Designing an antibody Fv against human FDXACB1

The site on human ferredoxin-fold anticodon-binding domain-containing protein 1 (FDXACB1) posed a mixed chemical problem. A loop carrying both lysines and acidic residues lay beside strands with aliphatic and aromatic side chains, so a binder had to cover nonpolar surface without leaving charges or backbone groups stripped of water and unpaired.

Target sequence: LYPPCYVHDVSFWIDQKKGFDELEFHTVARAVSQDTIISIQFLSRFQHPKTQQVSLCYRLTYQTCDKALTQQQVASMQSQFRKEIQQHLYVIPR

Starting Fv: VH: QVQLVQSGAEVKKPGATVKISCKVSGYTFTDYYMHWVQQAPGKGLEWMGRVDPEDGETKYDPKFQGRVTITADTSTDTAYMELSSLRSEDTAVYYCARDYYGSLSYWRYFDYWGQGTLVTVSS VL: DIVMTQSPDSLAVSLGERATINCKSSQSVLYSSDNKNYLAWYQQKPGQPPKLLIYWASTRESGVPDRFSGSGSGTDFTLTISSLQAEDVAVYYCQQYYSKPTFGQGTKLEQL

A model of the two together, with the target as the first chain:
């Protein structure tokens, strides 16, 4: 048996004056997941044509080396991560 | 034309407090962060902290946390840096510097600098 | 904190010759979301504040002579002055802004 791999995307609006701290985003992801997130990939930037608001989208890959993660455990980590980025960064999850 | 004009040189005794002003002109004060940078004699540049003049939010380097207070007065378009419990190693030139607003990043580079204010701390 | 290390600490170059200053960061300063290197170069003459020369590793600030150029990516960066002029005698600093700003220790450029 090999451990399952879970992929979840996170997207969020950024505060264009305060700005987005990409290093801190990675730090929060690693901390919340206790290093279960093995890959963080930037996917896209979207600028709303009317409001000029900017959102970013990242892909998170969850996997362990020797234990099967459940969908429930990953969903819990993803939920906590969305909460933590709002608390630590100037972002609003979508 | 953007200008950042700082208050004049200061001589202080150990344990005293200094407050340096940085008056801006040529741009909208509340649109950019104001930073403070220390340059001790024979040493490089060290970031001290910043303020958002729009809402007063600050961030400080841990080296200076607890001794530095950075403020902004939007009625006079003036930023202030106050450093307390002065020591001889605080003898330095202090700069205010504006960050460039044109990137979505949290941290930015400094496009305009004040002329610098020498603070000398001697017994 | 991201440590910025410049080399050499000092450099003497004849007028009209090429000067090369290196800057290395302790970790990458490349943002994935915009693919830019968050690295700036400053020139500082005695009694003056730093003056911005280069940002995003290779973009020259308005009014900076084209003999100044920046290159590099990730952790290794270079400031090049293609033909030294007398007014280029100064101390040069690199600065990262990928995270909390930190500066290199400076490189003193002298006329040989």
């Amino acid at each position: 048996l090999y451990p399952p791999c879970y992929v979840h995307d996170v997207s969020f609006w950024i505060d264009q004056k305060k700005g987005f701290d990409e290093l801190e985003f990675h730090t929060v992801a690693r901390a919340v997941s206790q290093d279960t997130i093995i890959s963080i990939q930037f996917l896209s930037r979207f600028q709303h044509p009317k409001t000029q608001q900017v959102s970013l989208c990242y892909r998170l890959t969850y996997q362990t080396c020797d234990k099967a993660l459940t969908q429930q455990q990953v969903a819990s980590m993803q939920s906590q991560f969305r909460k933590e980025i709002q608390q630590h960064l100037y972002v609003i999850p979508r | 034309q953007v200008q950042l004009v700082q208050s004049g040189a200061e001589v202080k005794k150990p344990g005293a407090t200094v407050k340096i002003s940085c008056k801006v002109s040529g741009y909208t004060f509340t649109d950019y962060y104001m930073h403070w940078v220390q340059q001790a004699p024979g040493k490089g540049l060290e970031w001290m902290g910043r303020v958002d003049p729009e809402d007063g939010e600050t961030k400080y380097d841990p080296k200076f946390q607890g001794r530095v207070t950075i403020t902004a007065d939007t009625s006079t378009d003036t930023a202030y840096m106050e450093l307390s419990s002065l020591r001889s190693e605080d003898t330095a030139v202090y700069y205010c510097a504006r960050d460039y607003y044109g990137s979505l990043s949290y941290w930015r580079y400094f496009d305009y600098w004040g002329q610098g204010t020498l603070v000398t701390v001697s017994s | 904190d991201i440590v910025m290390t410049q080399s050499p600490d000092s450099l003497a170059v004849s007028l009209g010759e090429r000067a090369t200053i290196n800057c290395k960061s302790s970790q990458s300063v490349l943002y994935s979301s915009d693919n830019k290197n968050y690295l700036a170069w400053y020139q500082q003459k005695p009694g003056q504040p730093p003056k911005l020369l280069i940002y995003w590793a290779s973009t020259r600030e308005s009014g900076v002579p084209d003999r100044f150029s920046g290159s590099g990516s990730g952790t290794d960066f270079t400031l090049t002055i293609s033909s030294l002029q007398a007014e280029d005698v100064a101390v040069y600093y690199c600065q990262q802004y990928y995270s909390k700003p930190t500066f290199g220790q400076g490189t003193k450029l002298e006329q040989l």

Every structure and every verdict on binding came from computation, and none was measured. Residues are numbered sequentially along each chain, with the binder's marked heavy or light. Each candidate was made from the parent, the best design up to that point, and compared with it.

In the starting model, heavy D52, E54, D55 and E57 in CDR-H2 formed an acidic cluster around target K17 and K18. In CDR-H3, heavy L104 and Y106 hydrogen-bonded backbone to backbone with target F20. The light chain met target E22 and F42 through CDR-L1, and target L23 through CDR-L3.

1. The candidate heavy S103->D/heavy L104->I/light K100->Y probably ranked lower, and the parent was kept. In CDR-H3, leucine had rested against target I14, Q16, R45 and V54, whereas isoleucine, which branches closer to the backbone, retained only I14 and V54 of these. Heavy D103 merely grazed target Q16, as serine had, and light position 100 in CDR-L3 made no lasting contact with either side chain. Heavy Y106 also lost its backbone bond to target F20 and its packing on Y90, suggesting a less well seated loop.

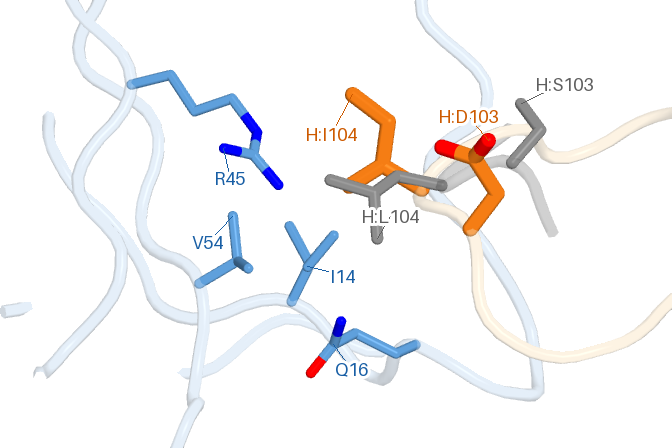
Heavy L104->I and S103->D near target I14, Q16, R45 and V54, with old side chains gray, new ones orange and target residues blue. Here and below, any dashes link polar atoms that lie close in one sampled model; the text counts only contacts that most of the models share.

2. Heavy Y33->W/heavy L104->Q/light S32->Q was predicted to be neutral and was not carried forward. Tryptophan in CDR-H1 lay against target K18 just as tyrosine had. Heavy Q104 exchanged the leucine's packing for a hydrogen bond to target R45, while light Q32 reached past target E22 to the backbone of I40 and F42. Target K17 lost its contacts with heavy T30, D52 and Y101, so gains and losses may have cancelled.

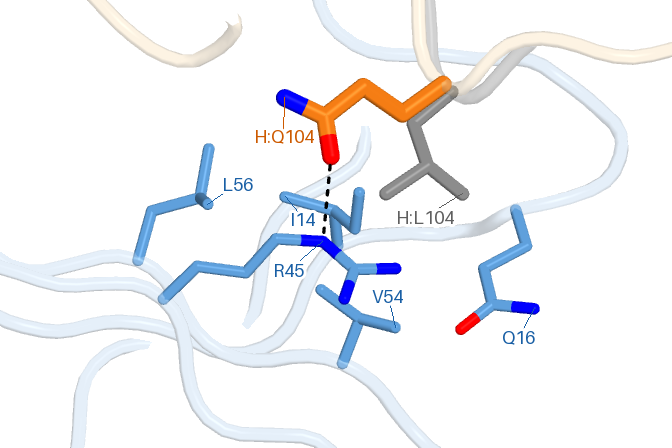
Heavy L104->Q with target I14, Q16, R45, V54 and L56.

3. With heavy D52->E/light Y31->K/light S32->I, the design ranked far lower, and the swaps were discarded. In the parent, heavy D52 had paired with target K17 and K18, light Y31 had bonded to the backbone of target F20 and E22, and light S32 had bonded to E22. The candidate could not be placed reliably on the target, so its contacts could not be interpreted. Disturbing CDR-H2 and CDR-L1 together may have removed too much support, but no single swap could be blamed.

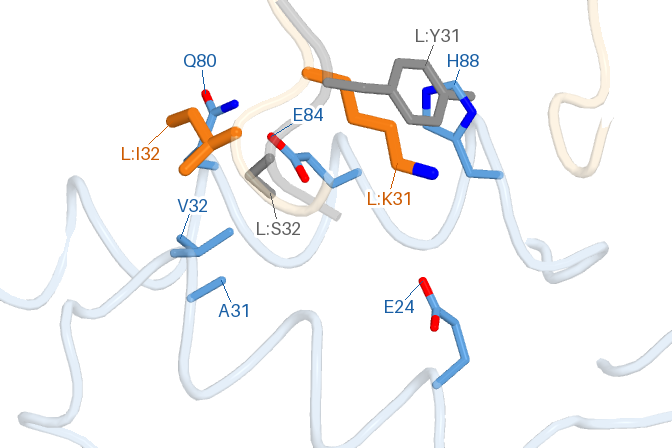
Light S32->I and Y31->K, with the old binder laid onto the new pose, near target E24, A31, V32, Q80, E84 and H88.

4. Heavy S103->D/heavy L104->I/light K100->H was predicted to be deleterious, leaving the parent in place. This time heavy D103 formed a salt bridge with target R45, but the packing of heavy I104 shrank to target I14 alone. Light H100, like the lysine before it, found no stable partner. A new charge pair was evidently not enough, perhaps because of the nonpolar contact lost beside it.

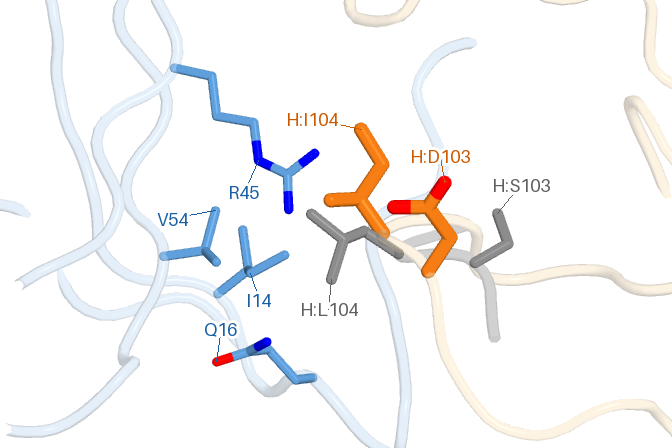
Heavy L104->I and S103->D beside target I14, Q16, R45 and V54.

5. The combination heavy S103->D/heavy L104->I/light S33->F/light K100->T ranked higher and became the parent. In CDR-L1, light S33 had touched target F42 and made a backbone hydrogen bond to E22; phenylalanine gave up that bond and packed against both residues. Heavy I104 lay against target I14, V54 and L56, heavy D103 only brushed Q16, and light T100 had no steady contact. Because the same heavy swaps had not helped in candidates 1 and 4, the added nonpolar surface at light 33 was a plausible cause, although light 100 also differed.

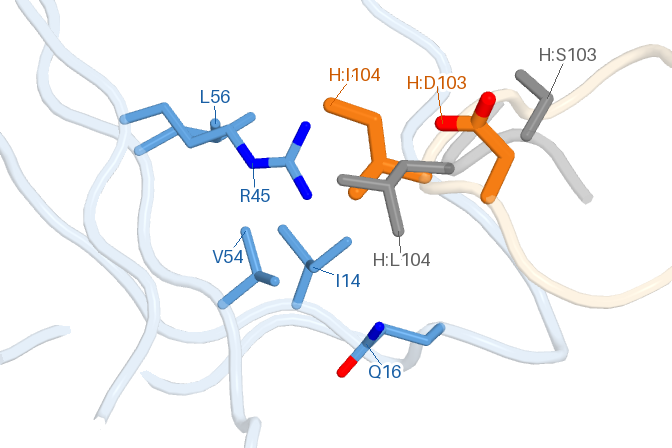
Heavy L104->I and S103->D with target I14, Q16, R45, V54 and L56.

6. Light L30->F/light F33->S ranked lower and was dropped. The restored serine still touched target F42 but lacked the ring's packing on E22, and heavy I104 lost contact with target L56. Light position 30 did not engage the target before or after. The result supported a preference for a nonpolar residue at light 33, though an indirect effect of light F30 remained possible.

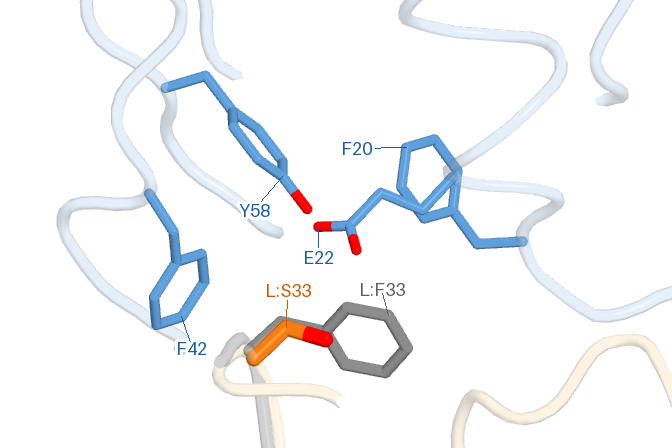
Light F33->S near target F20, E22, F42 and Y58.

7. Light S32->H/light F33->P was predicted to be strongly beneficial, and this candidate became the parent. Where serine had only skimmed target E22 and F42, histidine packed on both and hydrogen-bonded to E22, as suits a ring that is both flat and polar. Proline settled against the hydrophobic target residues F20, F42 and L56, and its restricted backbone may have steadied CDR-L1. Heavy Y106 also regained its backbone bond to target F20 and its contact with Y90. Having arrived together, the two swaps shared the credit.

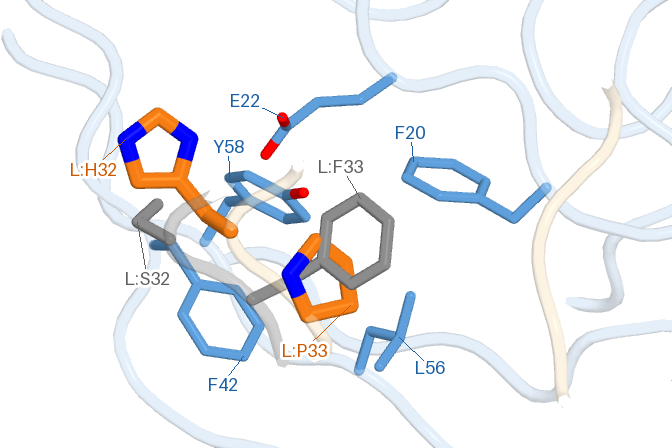
Light F33->P and S32->H with target F20, E22, F42, L56 and Y58.

8. The pair heavy T30->D/light S99->G was predicted to be deleterious, so the parent stood. In CDR-H1, heavy D30 turned a marginal contact with target K17 into a backbone hydrogen bond, while glycine in CDR-L3 gave up most of the serine's packing on target L23. Elsewhere, heavy I104 lost its packing on target I14 and R45 and its backbone bond to F20. These losses may have outweighed the gains, which included a salt bridge from heavy K59 to target D21.

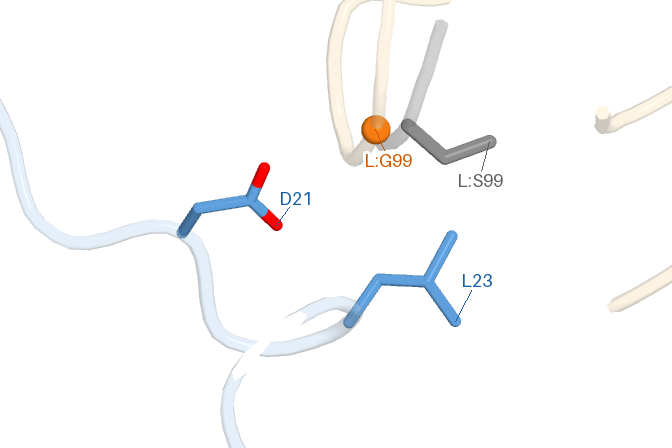
Light S99->G beside target D21 and L23.

9. Light H32->S/light P33->S/light P101->W ranked far lower and was set aside. Light S32 scarcely reached target E22, and light S33, although bonded to E22 and touching F42, no longer covered F20 or L56. Neighboring light Y31 also lost its hold on target F20. Undoing the histidine and proline pair was the likeliest explanation. Light 101 made no steady contact in either form, but removing its proline could also have altered CDR-L3.

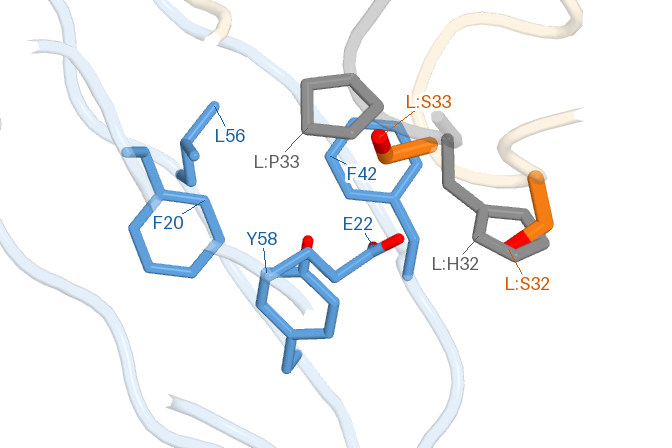
Light P33->S and H32->S with target F20, E22, F42, L56 and Y58.

10. Heavy T30->D/light S99->G/light T100->H ranked slightly higher, and all three swaps were carried forward. Heavy D30 only grazed target K17, as threonine had. Light G99 again largely withdrew from target L23, but light I2 in the framework now packed there. This candidate differed from candidate 8 only by light H100, which therefore accounted for the better prediction in this setting. Neither threonine nor histidine contacted the target steadily, so direct contacts did not explain the effect.

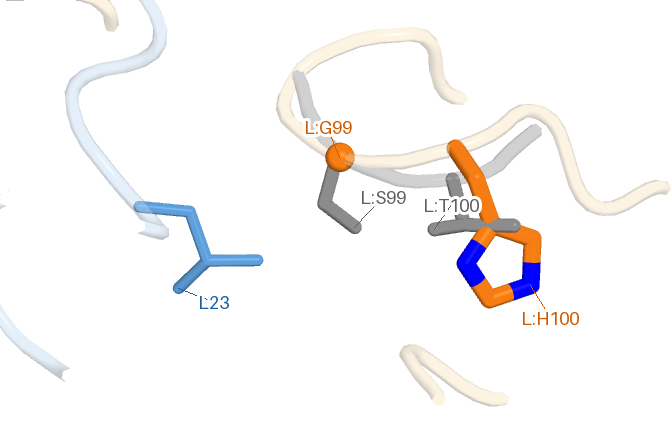
Light S99->G and T100->H with target L23.

11. For heavy G102->P/light H32->S/light G99->A, the prediction was deleterious, and the parent was retained. Serine preserved the hydrogen bonds to target E22 and the contact with F42, but lost the histidine's packing on E22. Light A99 packed on target L23 while light I2 lost that contact, and heavy 102 in CDR-H3 remained without a steady partner. Loss of the histidine ring may have mattered, although the swaps were not tested separately.

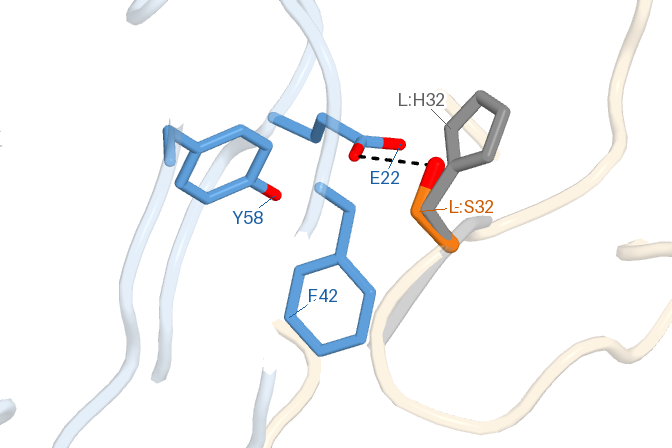
Light H32->S near target E22, F42 and Y58.

12. Heavy E57->W/light G99->I ranked far lower and was rejected. Glutamate had formed a salt bridge with target K18 and a hydrogen bond with Y90, whereas tryptophan simply lay against them. Light I99 packed on target L23, but CDR-H3 loosened: heavy D103 and I104 lost target R45, and heavy Y106 lost G19. Added bulk at one or both positions may have shifted the binder on the site.

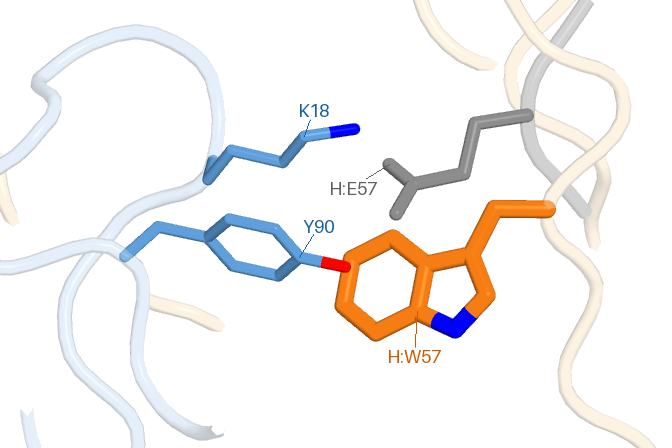
Heavy E57->W beside target K18 and Y90.

13. The candidate heavy G102->P/light W56->Y ranked about level with the parent, which was kept. Neither position, in CDR-H3 and CDR-L2 respectively, engaged the target steadily before or after, and the other contacts were unchanged. Heavy P102 thus appeared tolerable, which pointed to the light-chain swaps as the likelier source of the decline in candidate 11.

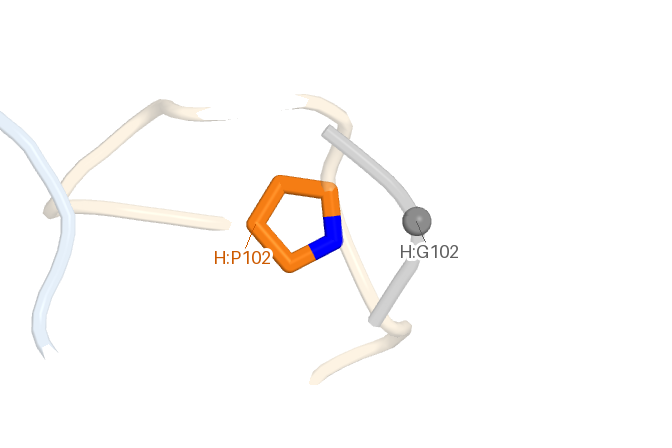
Heavy G102->P, with no target residue close enough to be drawn.

14. Heavy E54->D/heavy E57->D was predicted to be neutral and was not adopted. Both swaps shortened a side chain while preserving its charge. Heavy D54 still paired with target K17, and heavy D57 kept the hydrogen bond to target Y90 but lost the salt bridge to K18. Heavy D52 also lost its bridge to target K17. The acidic cluster seemed to have some redundancy, so the missing salt bridge at heavy 57 was unlikely to explain candidate 12 by itself.

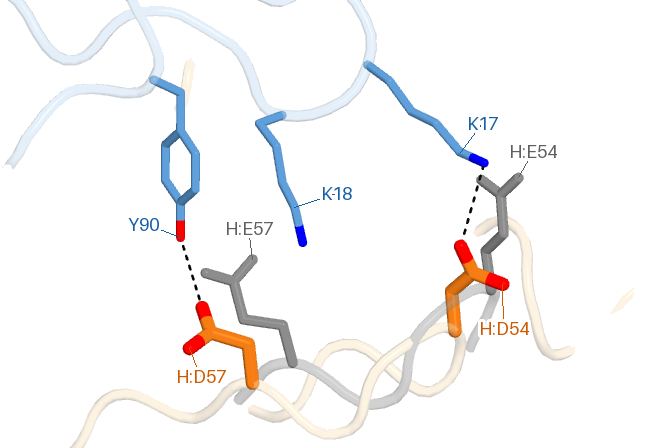
Heavy E57->D and E54->D with target K17, K18 and Y90.

Candidate 10 was the best design overall and ranked far higher than the start, with a confidently predicted interface. It carried heavy T30->D/S103->D/L104->I and light S32->H/S33->P/S99->G/K100->H.

Final Fv: VH: QVQLVQSGAEVKKPGATVKISCKVSGYTFDDYYMHWVQQAPGKGLEWMGRVDPEDGETKYDPKFQGRVTITADTSTDTAYMELSSLRSEDTAVYYCARDYYGDISYWRYFDYWGQGTLVTVSS VL: DIVMTQSPDSLAVSLGERATINCKSSQSVLYHPDNKNYLAWYQQKPGQPPKLLIYWASTRESGVPDRFSGSGSGTDFTLTISSLQAEDVAVYYCQQYYGHPTFGQGTKLEQL

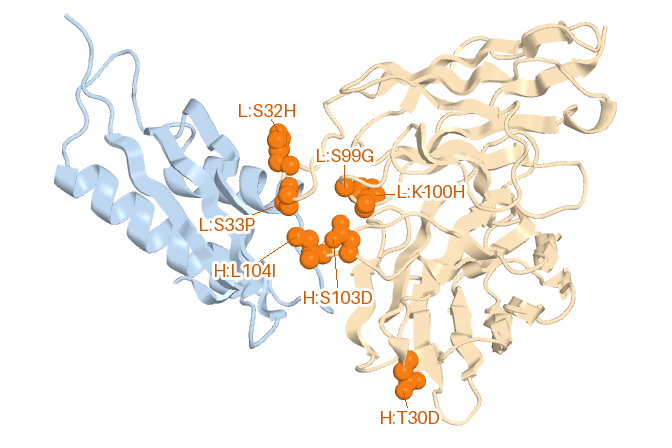
The final complex, with the target pale blue, the binder pale orange and side chains that differ from the start shown as orange spheres.

The predictions most clearly favored a close-fitting CDR-L1: histidine at light 32 to bond and pack with target E22, and proline at light 33 to cover target F20, F42 and L56, alongside light Y31. They also favored keeping acids at heavy 52, 54, 55 and 57 around target K17 and K18, with either acid tolerated at 54 and 57. In the best model, heavy I104 and Y106 combined side-chain packing with backbone bonds to target F20, heavy D103 paired with target R45, and light Y98 met target E22 and L23. Isoleucine at heavy 104 was never shown to be better than leucine, and the value of light H100 appeared to depend on its surroundings.

The changes to avoid, by the same predictions, were returning light 32 and 33 to serine, altering heavy D52 together with light 31 and 32, and placing bulky hydrophobic residues at heavy 57 and light 99 together. A new salt bridge did not raise the ranking in the candidates where heavy 104 lost packing at the same time.